# Designing a minibinder for a cyclic nucleotide-binding domain

The surface this binder covers is made of strands, neighbouring loops and parts of helices, with aromatic and aliphatic side chains set among charged ones. It belongs to a cyclic nucleotide-binding domain-containing protein from Candidatus Cloacimonadota.

Target sequence: MKKIPDNAEKIIEDKELLKFLLSIEIFNNLTKPERKNLRKYIYVRNFKKAEIVFKKGYPDVVFYVVKSGKLKVYLDKGEGDMEVNILQSKDFVGEMALFMNENRTASVTALEDSVLLAISKRDFTEFIAKFPRAGTKILYKLGAILCEHIMKLNNKISGE

Starting 64-residue minibinder: QEYPAGEDPEVRFFNALHAYRRRLRRKVANGEITEEEADELLLEGQNNPDALAELLEEEEAEEQ

A model of the two together, with the target as the first chain:
């Protein structure tokens, strides 16, 4: 009886991950070849419930997409946490790492066992240099989302 | 948990991972391992910082 090679399971997992990327707004207009190239820069990170993903004030060097699970975004002010947002599948966090050399502006903790896709700032920089058409698509989508974020913040300040 | 000044486990993890990936790319280019073997080694490192550090130490010892 022929033994099934381990790489057959990897091929299936890669096809699933490439399909998942289509469900993410910033990646959904990439071609299949562009997604295959991007995949080489994606690292899967597993976080247990209550595990800290990153903390405010630390270097901001990795962008994350939630594949599964749930994350809390919060401000860590001494003994009190102020919840800012809850993230779930297809949401992302830490995108400022892709644009700025600043420290983390908020903390993120897993509310349940979670699987994240991680892309470092260094790897993203290499990716957009090698594949500028794909990089332009991603950056434009990120820019639009950040503009929407700014609009929401302005509305909250104005009481709307 | 707090860390020594200038030492961030996220930064350390990704710096080590980037260095390790560069080493694996060279090994693939030299025919020492296949691309599939390199992917398997990298995936192991992606999921466990201690395993990544151990793999890098093993590679340094073999080069001596």
């Amino acid at each position: 009886m022929k033994k099934i090679p381990d790489n057959a399971e990897k091929i299936i997992e890669d096809k699933e991950l490439l399909k998942f990327l289509l469900s993410i707004e910033i990646f959904n207009n990439l071609t299949k070849p562009e997604r295959k190239n991007l995949r080489k820069y994606i690292y899967v990170r597993n976080f247990k419930k209550a595990e800290i993903v990153f903390k405010k004030g630390y270097p901001d060097v990795v962008f994350y997409v939630v594949k599964s699970g749930k994350l809390k975004v919060y401000l860590d002010k001494g003994e009190g946490d102020m919840e800012v947002n809850i993230l779930q599948s297809k949401d992302f966090v830490g995108e400022m790492a892709l644009f700025m050399n600043e420290n983390r502006t908020a903390s993120v903790t897993a509310l349940e066992d979670s699987v994240l896709l991680a892309i470092s700032k260094r790897d993203f920089t290499e990716f957009i240099a090698k594949f500028p058409r794909a990089g332009t698509k991603i950056l434009y989508k990120l820019g639009a989302i950040l503009c929407e974020h700014i609009m929401k913040l302005n509305n909250k300040i104005s009481g709307e | 948990q707090e860390y020594p000044a200038g030492e961030d486990p996220e930064v350390r993890f990704f710096n080590a991972l980037h260095a390790y990936r560069r080493r694996l790319r060279r090994k693939v280019a030299n025919g020492e391992i296949t691309e599939e073997e390199a992917d398997e080694l990298l995936l192991e490192g992606q999921n466990n910082p201690d395993a990544l550090a151990e793999l890098l130490e093993e590679e340094e010892a073999e080069e001596q």

All structures and binding effects here are computed, so experiments might show something different. Each trial mutates the parent sequence, meaning the best design so far, and is compared with it. Residues belong to the binder unless marked as the target's.

## Trial 1

Problem: Keep, cut or indifferent: Tyr3→Val/Glu10→Tyr/Arg21→His?

Solution: Cut; predicted binding worsens. Position 3 lies in the opening loop, and the others in helix 1. Neither design can be placed reliably on the target, so contacts offer no explanation.

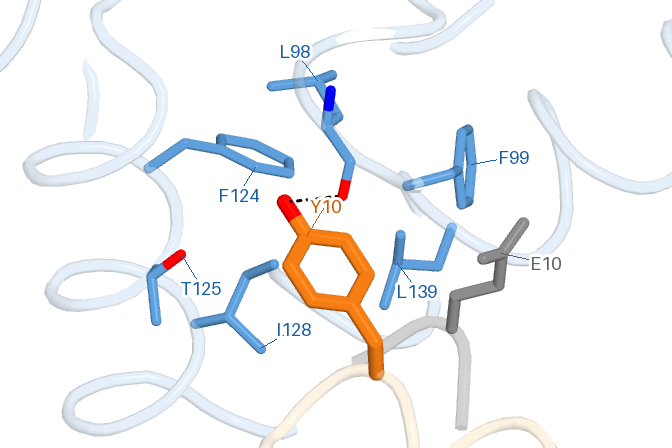
Glu10→Tyr (old side chain gray, new orange), with the old binder overlaid on the new pose and target residues, including Phe99 and Phe124, in blue. Throughout, dashed lines are the polar contacts of just the one model drawn; the discussion ignores those that don't recur across predictions.

## Trial 2

Problem: Good or bad for binding: Leu43→Arg/Gln46→Ala/Ala51→Ile?

Solution: Good, by prediction, and this becomes the parent sequence. The binder now has a credible placement. In helix 2, Ala46 rests against target Tyr43, while Arg43 sits near the similarly charged target Arg39. Ile51 in helix 3 makes no lasting contact. The small alanine may let the helix approach the tyrosine ring, but no mutation is tested alone.

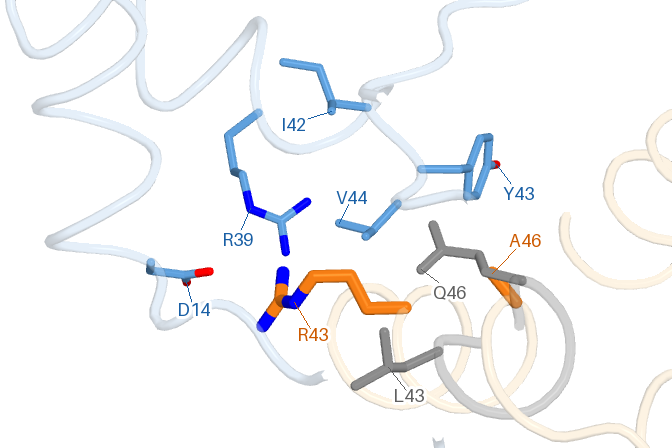
Gln46→Ala and Leu43→Arg, with target Asp14, Arg39 and Tyr43.

## Trial 3

Problem: How does Arg43→Gln/Asn47→Gln/Asn48→Arg/Asp50→Ala alter the interaction?

Solution: The predicted interaction is essentially unaltered, so the parent sequence stays. Gln43 removes the like-charge pairing and hydrogen-bonds to the backbone of target Ile42, while Gln47 meets target Ile11 and Val44. However, the binder shifts, and Arg25 loses its salt bridge to target Glu126. Gains and losses may cancel.

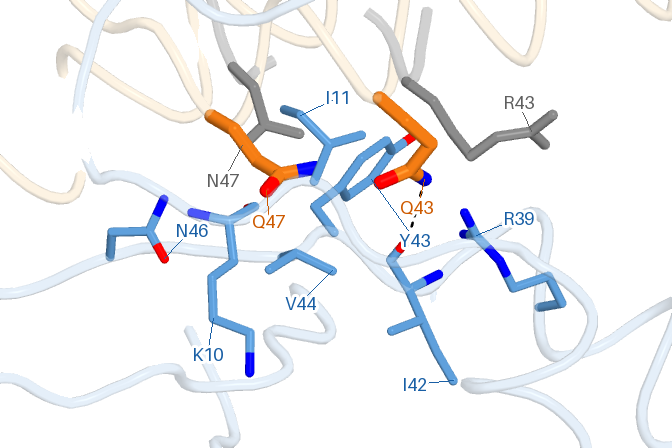
Arg43→Gln and Asn47→Gln, with target Ile11, Arg39, Ile42 and Val44.

## Trial 4

Problem: Make a call on Glu58→Lys: keep, cut or indifferent?

Solution: Cut; modelled binding worsens. Neither side chain at this helix 3 position holds onto the target. Elsewhere, Tyr3 loses contact with target Ile52 and Phe54, so the charge reversal may act indirectly.

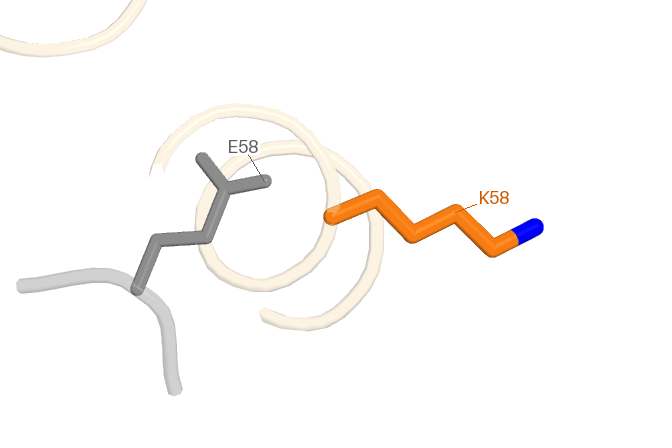
Glu58→Lys, with the old binder overlaid on the new pose and no target residue near enough to draw.

## Trial 5

Problem: Is Ala5→Gln/Glu10→Asp/Asn47→Arg good or bad for binding?

Solution: Very bad, by prediction, and no reliable placement remains. In the parent sequence, Ala5 and Asn47 only graze the target, whereas Glu10 hydrogen-bonds to target Tyr64 and forms a salt bridge with target Arg104. The shorter aspartate may not reach these partners, although the other mutations could contribute.

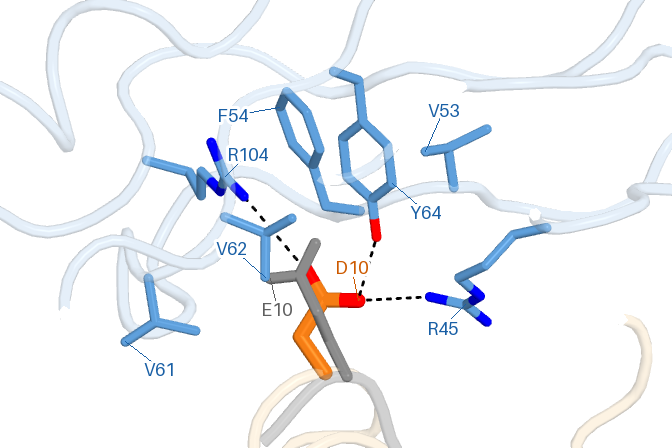
Glu10→Asp, with target Val62, Tyr64 and Arg104.

## Trial 6

Problem: State how Glu10→Trp/Phe13→Glu/Asp39→Gly alters the interaction.

Solution: The computed interaction is greatly diminished, and the binder's position becomes uncertain. The mutations remove the charges that pair Glu10 with target Arg104 and Asp39 with target Lys40, along with the Phe13 ring lying against target Arg45. Any of these losses could matter.

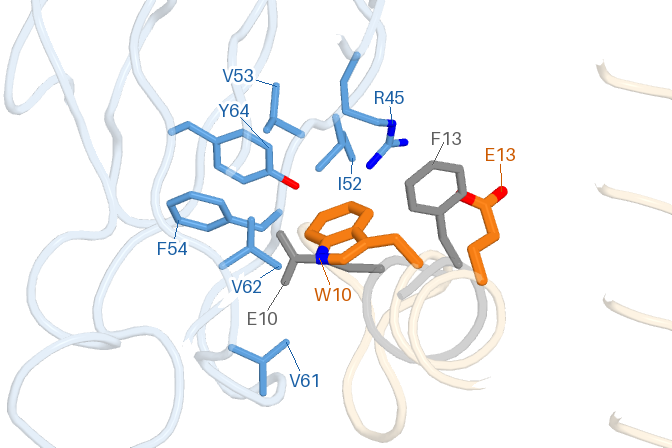
Glu10→Trp and Phe13→Glu overlaid on the earlier pose, with target Arg45, Val62 and Tyr64.

## Trial 7

Problem: Keep, cut or indifferent: Tyr3→Trp/Glu10→Lys/Phe14→Ala?

Solution: Cut; predicted binding is far worse, with no dependable docking. Lysine would put a positive charge near target Arg104, and alanine removes the ring that covers target Tyr43, Val62, Ala118 and Ser120. Both are plausible costs, and the bulkier Trp3 may add another.

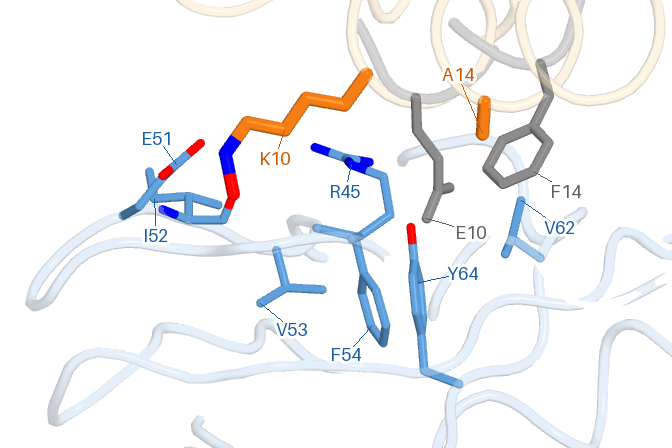
Glu10→Lys and Phe14→Ala, with target Arg45, Val62 and Tyr64.

## Trial 8

Problem: Good or bad for binding: Glu44→Phe?

Solution: Bad, as modelled. Glu44 in helix 2 has no stable partner, and the new ring reaches target Lys2 and Lys3. Meanwhile, Tyr3 leaves target Ile52 and Phe54, and Pro4 loses its backbone hydrogen bond to target Tyr58. Contact with flexible lysines may be poor compensation.

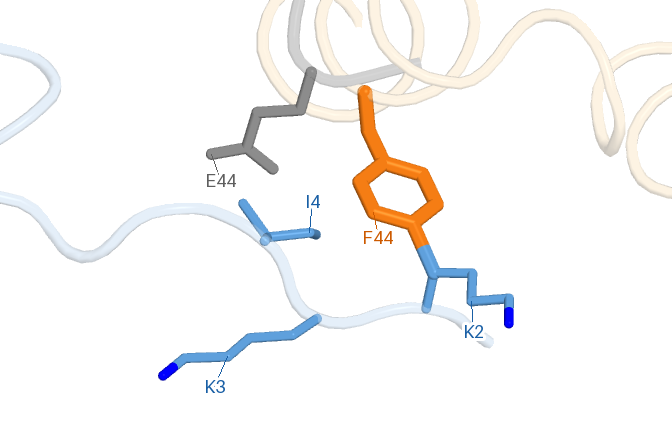
Glu44→Phe, with target Lys2, Lys3 and Ile4.

## Trial 9

Problem: How does Asp8→Ser/Leu17→Ala/Arg43→Leu alter the interaction?

Solution: The predicted interaction stays about the same, and the mutations are dropped. Ser8 still touches target Tyr58, Ala17 still touches target Tyr43, and Leu43 lies against target Arg39. As the binder shifts, target Tyr43 gains Phe13 and loses Leu42, perhaps an even trade.

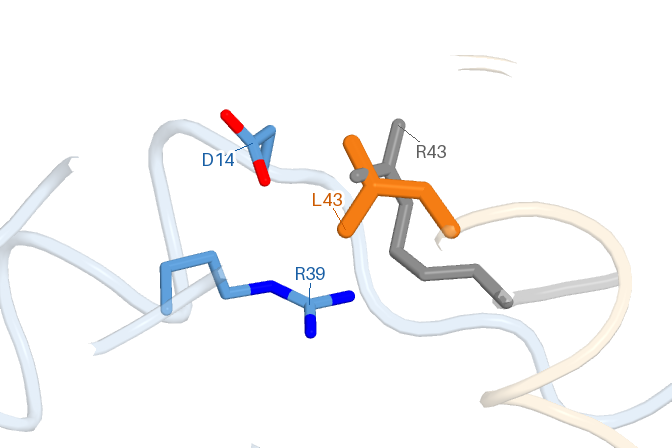
Arg43→Leu, with target Asp14 and Arg39.

## Trial 10

Problem: Make a call on Asp8→Ser/Asn47→Gln/Asn48→Ser/Glu58→Lys: keep, cut or indifferent?

Solution: Keep; predicted binding improves greatly, giving a new parent sequence. Where Asn47 only brushes the surface, Gln47 hydrogen-bonds to target Asn46, including backbone to backbone. The binder shifts, bringing Pro49 onto target Arg45, which Ser48 skims. Ser8 stays against target Tyr58, and Lys58 has no steady partner.

The new hydrogen bonds may help, but Gln47 and Ser8 each appear in an earlier neutral trial, and Lys58 alone is unfavorable. The benefit seems to depend on the combination.

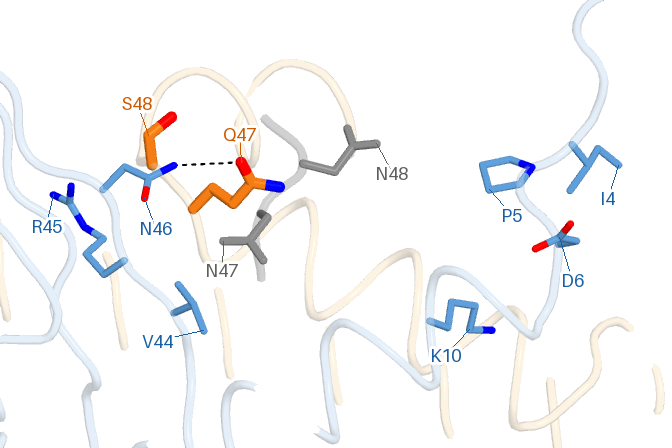
Asn47→Gln and Asn48→Ser, with target Val44, Arg45 and Asn46.

## Trial 11

Problem: Is His18→Val/Glu40→Ser/Gln47→Asp good or bad for binding?

Solution: Very bad, by prediction, leaving no trustworthy placement. His18 and Glu40 make only glancing contacts in the parent sequence. Losing the bonds from Gln47 to target Asn46 is therefore a plausible cause, though it is not isolated here.

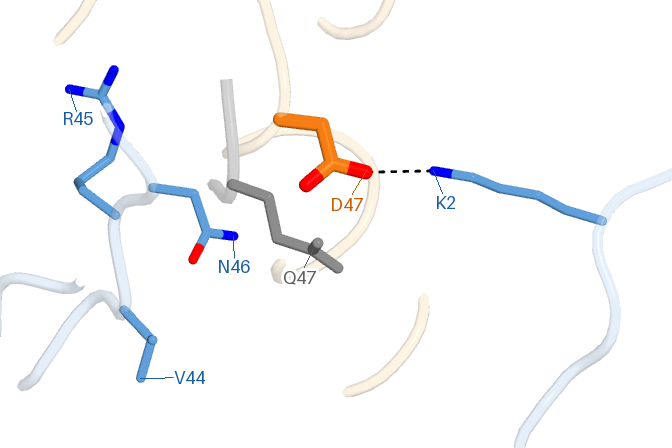
Gln47→Asp, with target Val44, Arg45 and Asn46.

## Trial 12

Problem: State how Ser8→Met/Leu17→Trp/His18→Thr/Ser48→Gln alters the interaction.

Solution: The modelled interaction is sharply diminished, and the docking becomes uncertain. Leu17 in helix 1 sits against target Tyr43, where tryptophan may be too bulky. Threonine also tends to suit helices poorly, but these effects cannot be separated from the loop mutations.

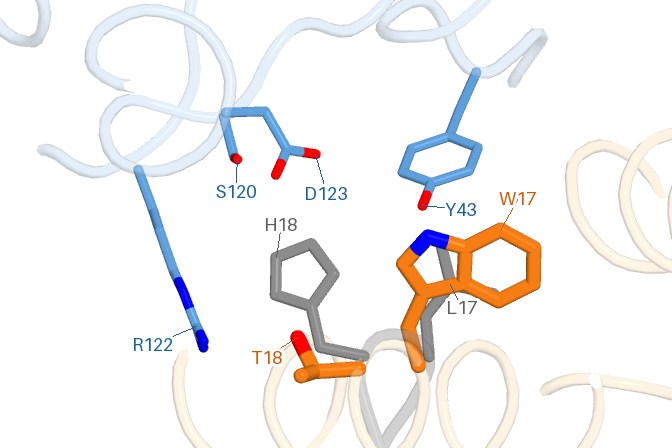
Leu17→Trp and His18→Thr overlaid on the earlier pose, with target Tyr43, Ser120 and Asp123.

## Trial 13

Problem: Keep, cut or indifferent: Asn30→Arg/Arg43→Gln/Gln47→Pro?

Solution: Cut; computed binding is much worse. Position 30 stays clear of the target, and position 43 trades a salt bridge with target Asp14 for a hydrogen bond to target Arg39. Pro47 loses the bonds to target Asn46. Proline lacks a backbone amide hydrogen and disrupts helices, making it the likeliest cause.

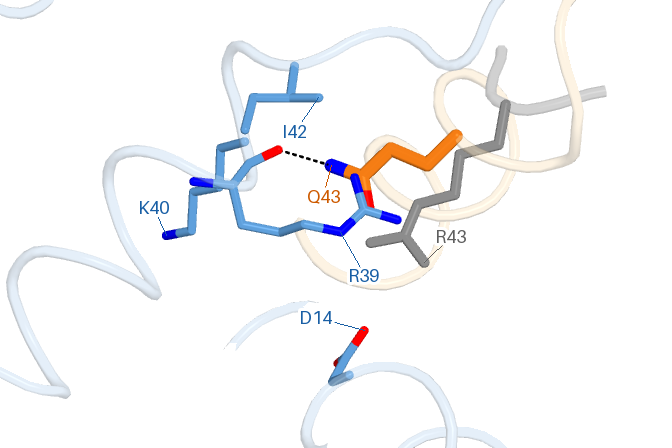
Arg43→Gln, with target Asp14 and Arg39.

## Trial 14

Problem: Good or bad for binding: Glu44→Phe in the current parent sequence?

Solution: Good, by prediction, and it is carried forward. In place of an unengaged glutamate, the ring nestles against target Ile4, Ala8 and Ile11. Phe14 and His18 also settle onto target Tyr43, although Gln47 gives up a hydrogen bond to target Asn46. In trial 8 the same ring meets lysines, so its hydrophobic surroundings here may explain the reversal.

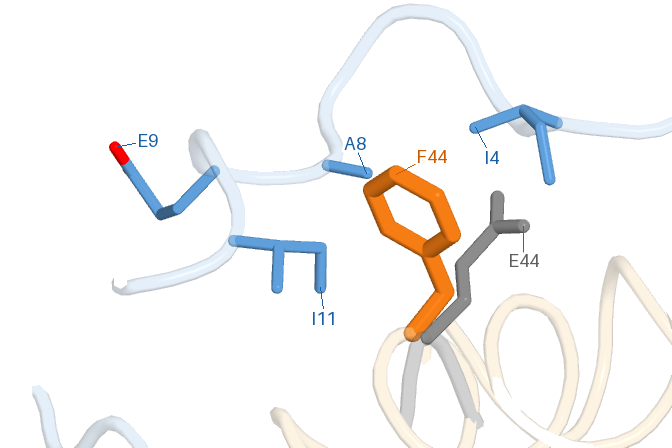
Glu44→Phe, with target Ile4, Ala8 and Ile11.

## Trial 15

Problem: How does Gln47→Met alter the interaction?

Solution: The predicted interaction is greatly diminished. Methionine keeps the backbone bond with target Asn46 but loses glutamine's contact with target Glu9, including a hydrogen bond to its backbone. Phe14 and His18 also leave target Tyr43. The side chains are similar in size, which suggests that the polar amide matters.

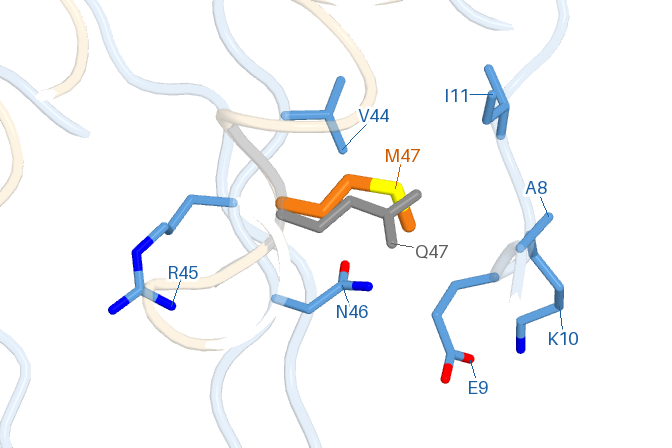
Gln47→Met, with target Glu9 and Asn46.

## Trial 16

Problem: Make a call on Phe13→Ile: keep, cut or indifferent?

Solution: Cut; modelled binding worsens sharply. Phe13 in helix 1 lies against target Arg45, which isoleucine hardly reaches, and Gln47 also loses hold of target Glu9. A flat aromatic ring probably suits arginine's broad, positive group better than a short, branched side chain does.

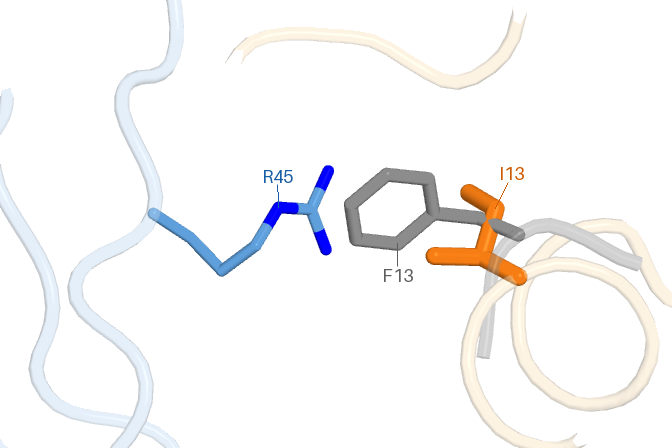
Phe13→Ile, with target Arg45.

## Trial 17

Problem: Is Tyr3→Ser/Phe13→His/Arg43→His/Glu54→Asp good or bad for binding?

Solution: Very bad, as computed. Ser3 loses tyrosine's contacts with target Ile52, Lys55 and Tyr58, and His43 lacks the salt bridge to target Asp14. His13 only skims target Arg45, as Asp54 does target Pro5. Several smaller side chains may together thin the interface, despite new contacts elsewhere.

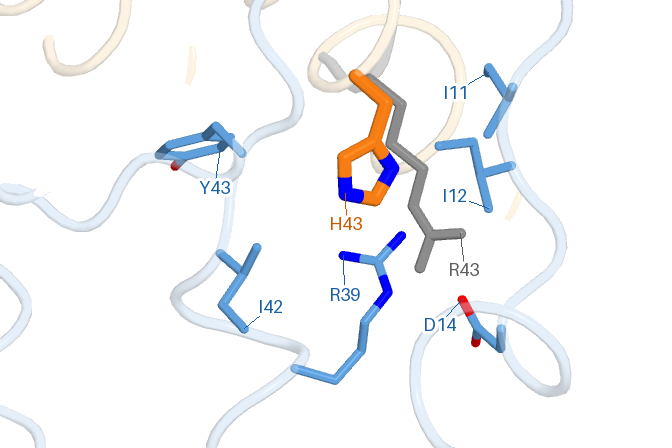
Arg43→His, with target Ile11, Asp14 and Arg39.

## Trial 18

Problem: State how Arg43→Gln alone alters the interaction.

Solution: The predicted interaction is essentially unaltered, so Arg43 stays. Both side chains touch target Ile11. Glutamine gives up the salt bridge to target Asp14 but replaces the like-charge pairing with target Arg39 with a hydrogen bond, apparently a fair exchange.

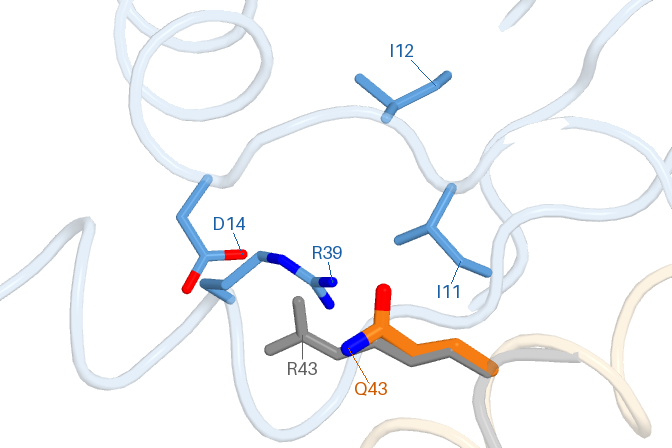
Arg43→Gln, with target Ile11, Asp14 and Arg39.

## What this target wants from a binder

The best design comes from trial 14 and is predicted to bind far better than the start, with a confidently modelled interface. It carries Asp8→Ser/Leu43→Arg/Glu44→Phe/Gln46→Ala/Asn47→Gln/Asn48→Ser/Ala51→Ile/Glu58→Lys.

Final sequence: QEYPAGESPEVRFFNALHAYRRRLRRKVANGEITEEEADELLRFGAQSPDILAELLEKEEAEEQ

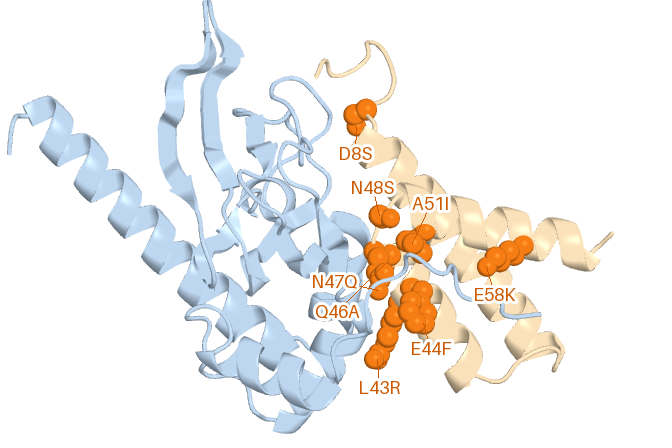
The final complex, with the target pale blue, the binder pale orange and side chains that differ from the start as orange spheres.

The predictions most clearly favor phenylalanine at 13 against target Arg45, glutamine at 47 hydrogen-bonding near target Glu9 and Asn46, and phenylalanine at 44, provided it reaches target Ile4, Ala8 and Ile11. Single mutations support each choice.

With less certainty, since the mutations come in groups, they favor glutamate at 10 for target Tyr64 and Arg104, and aromatic rings at 3 and 14 for the patches around target Tyr58 and Val62. Target Tyr43 is surrounded by largely nonpolar side chains, including Phe14, Leu17, Leu42 and the small Ala46. Position 43 accepts arginine or glutamine about equally.

The predictions argue against smaller side chains at 13, against methionine at 47 and, more tentatively, against proline or a charge at 47, replacing Glu10, or adding bulk at 17.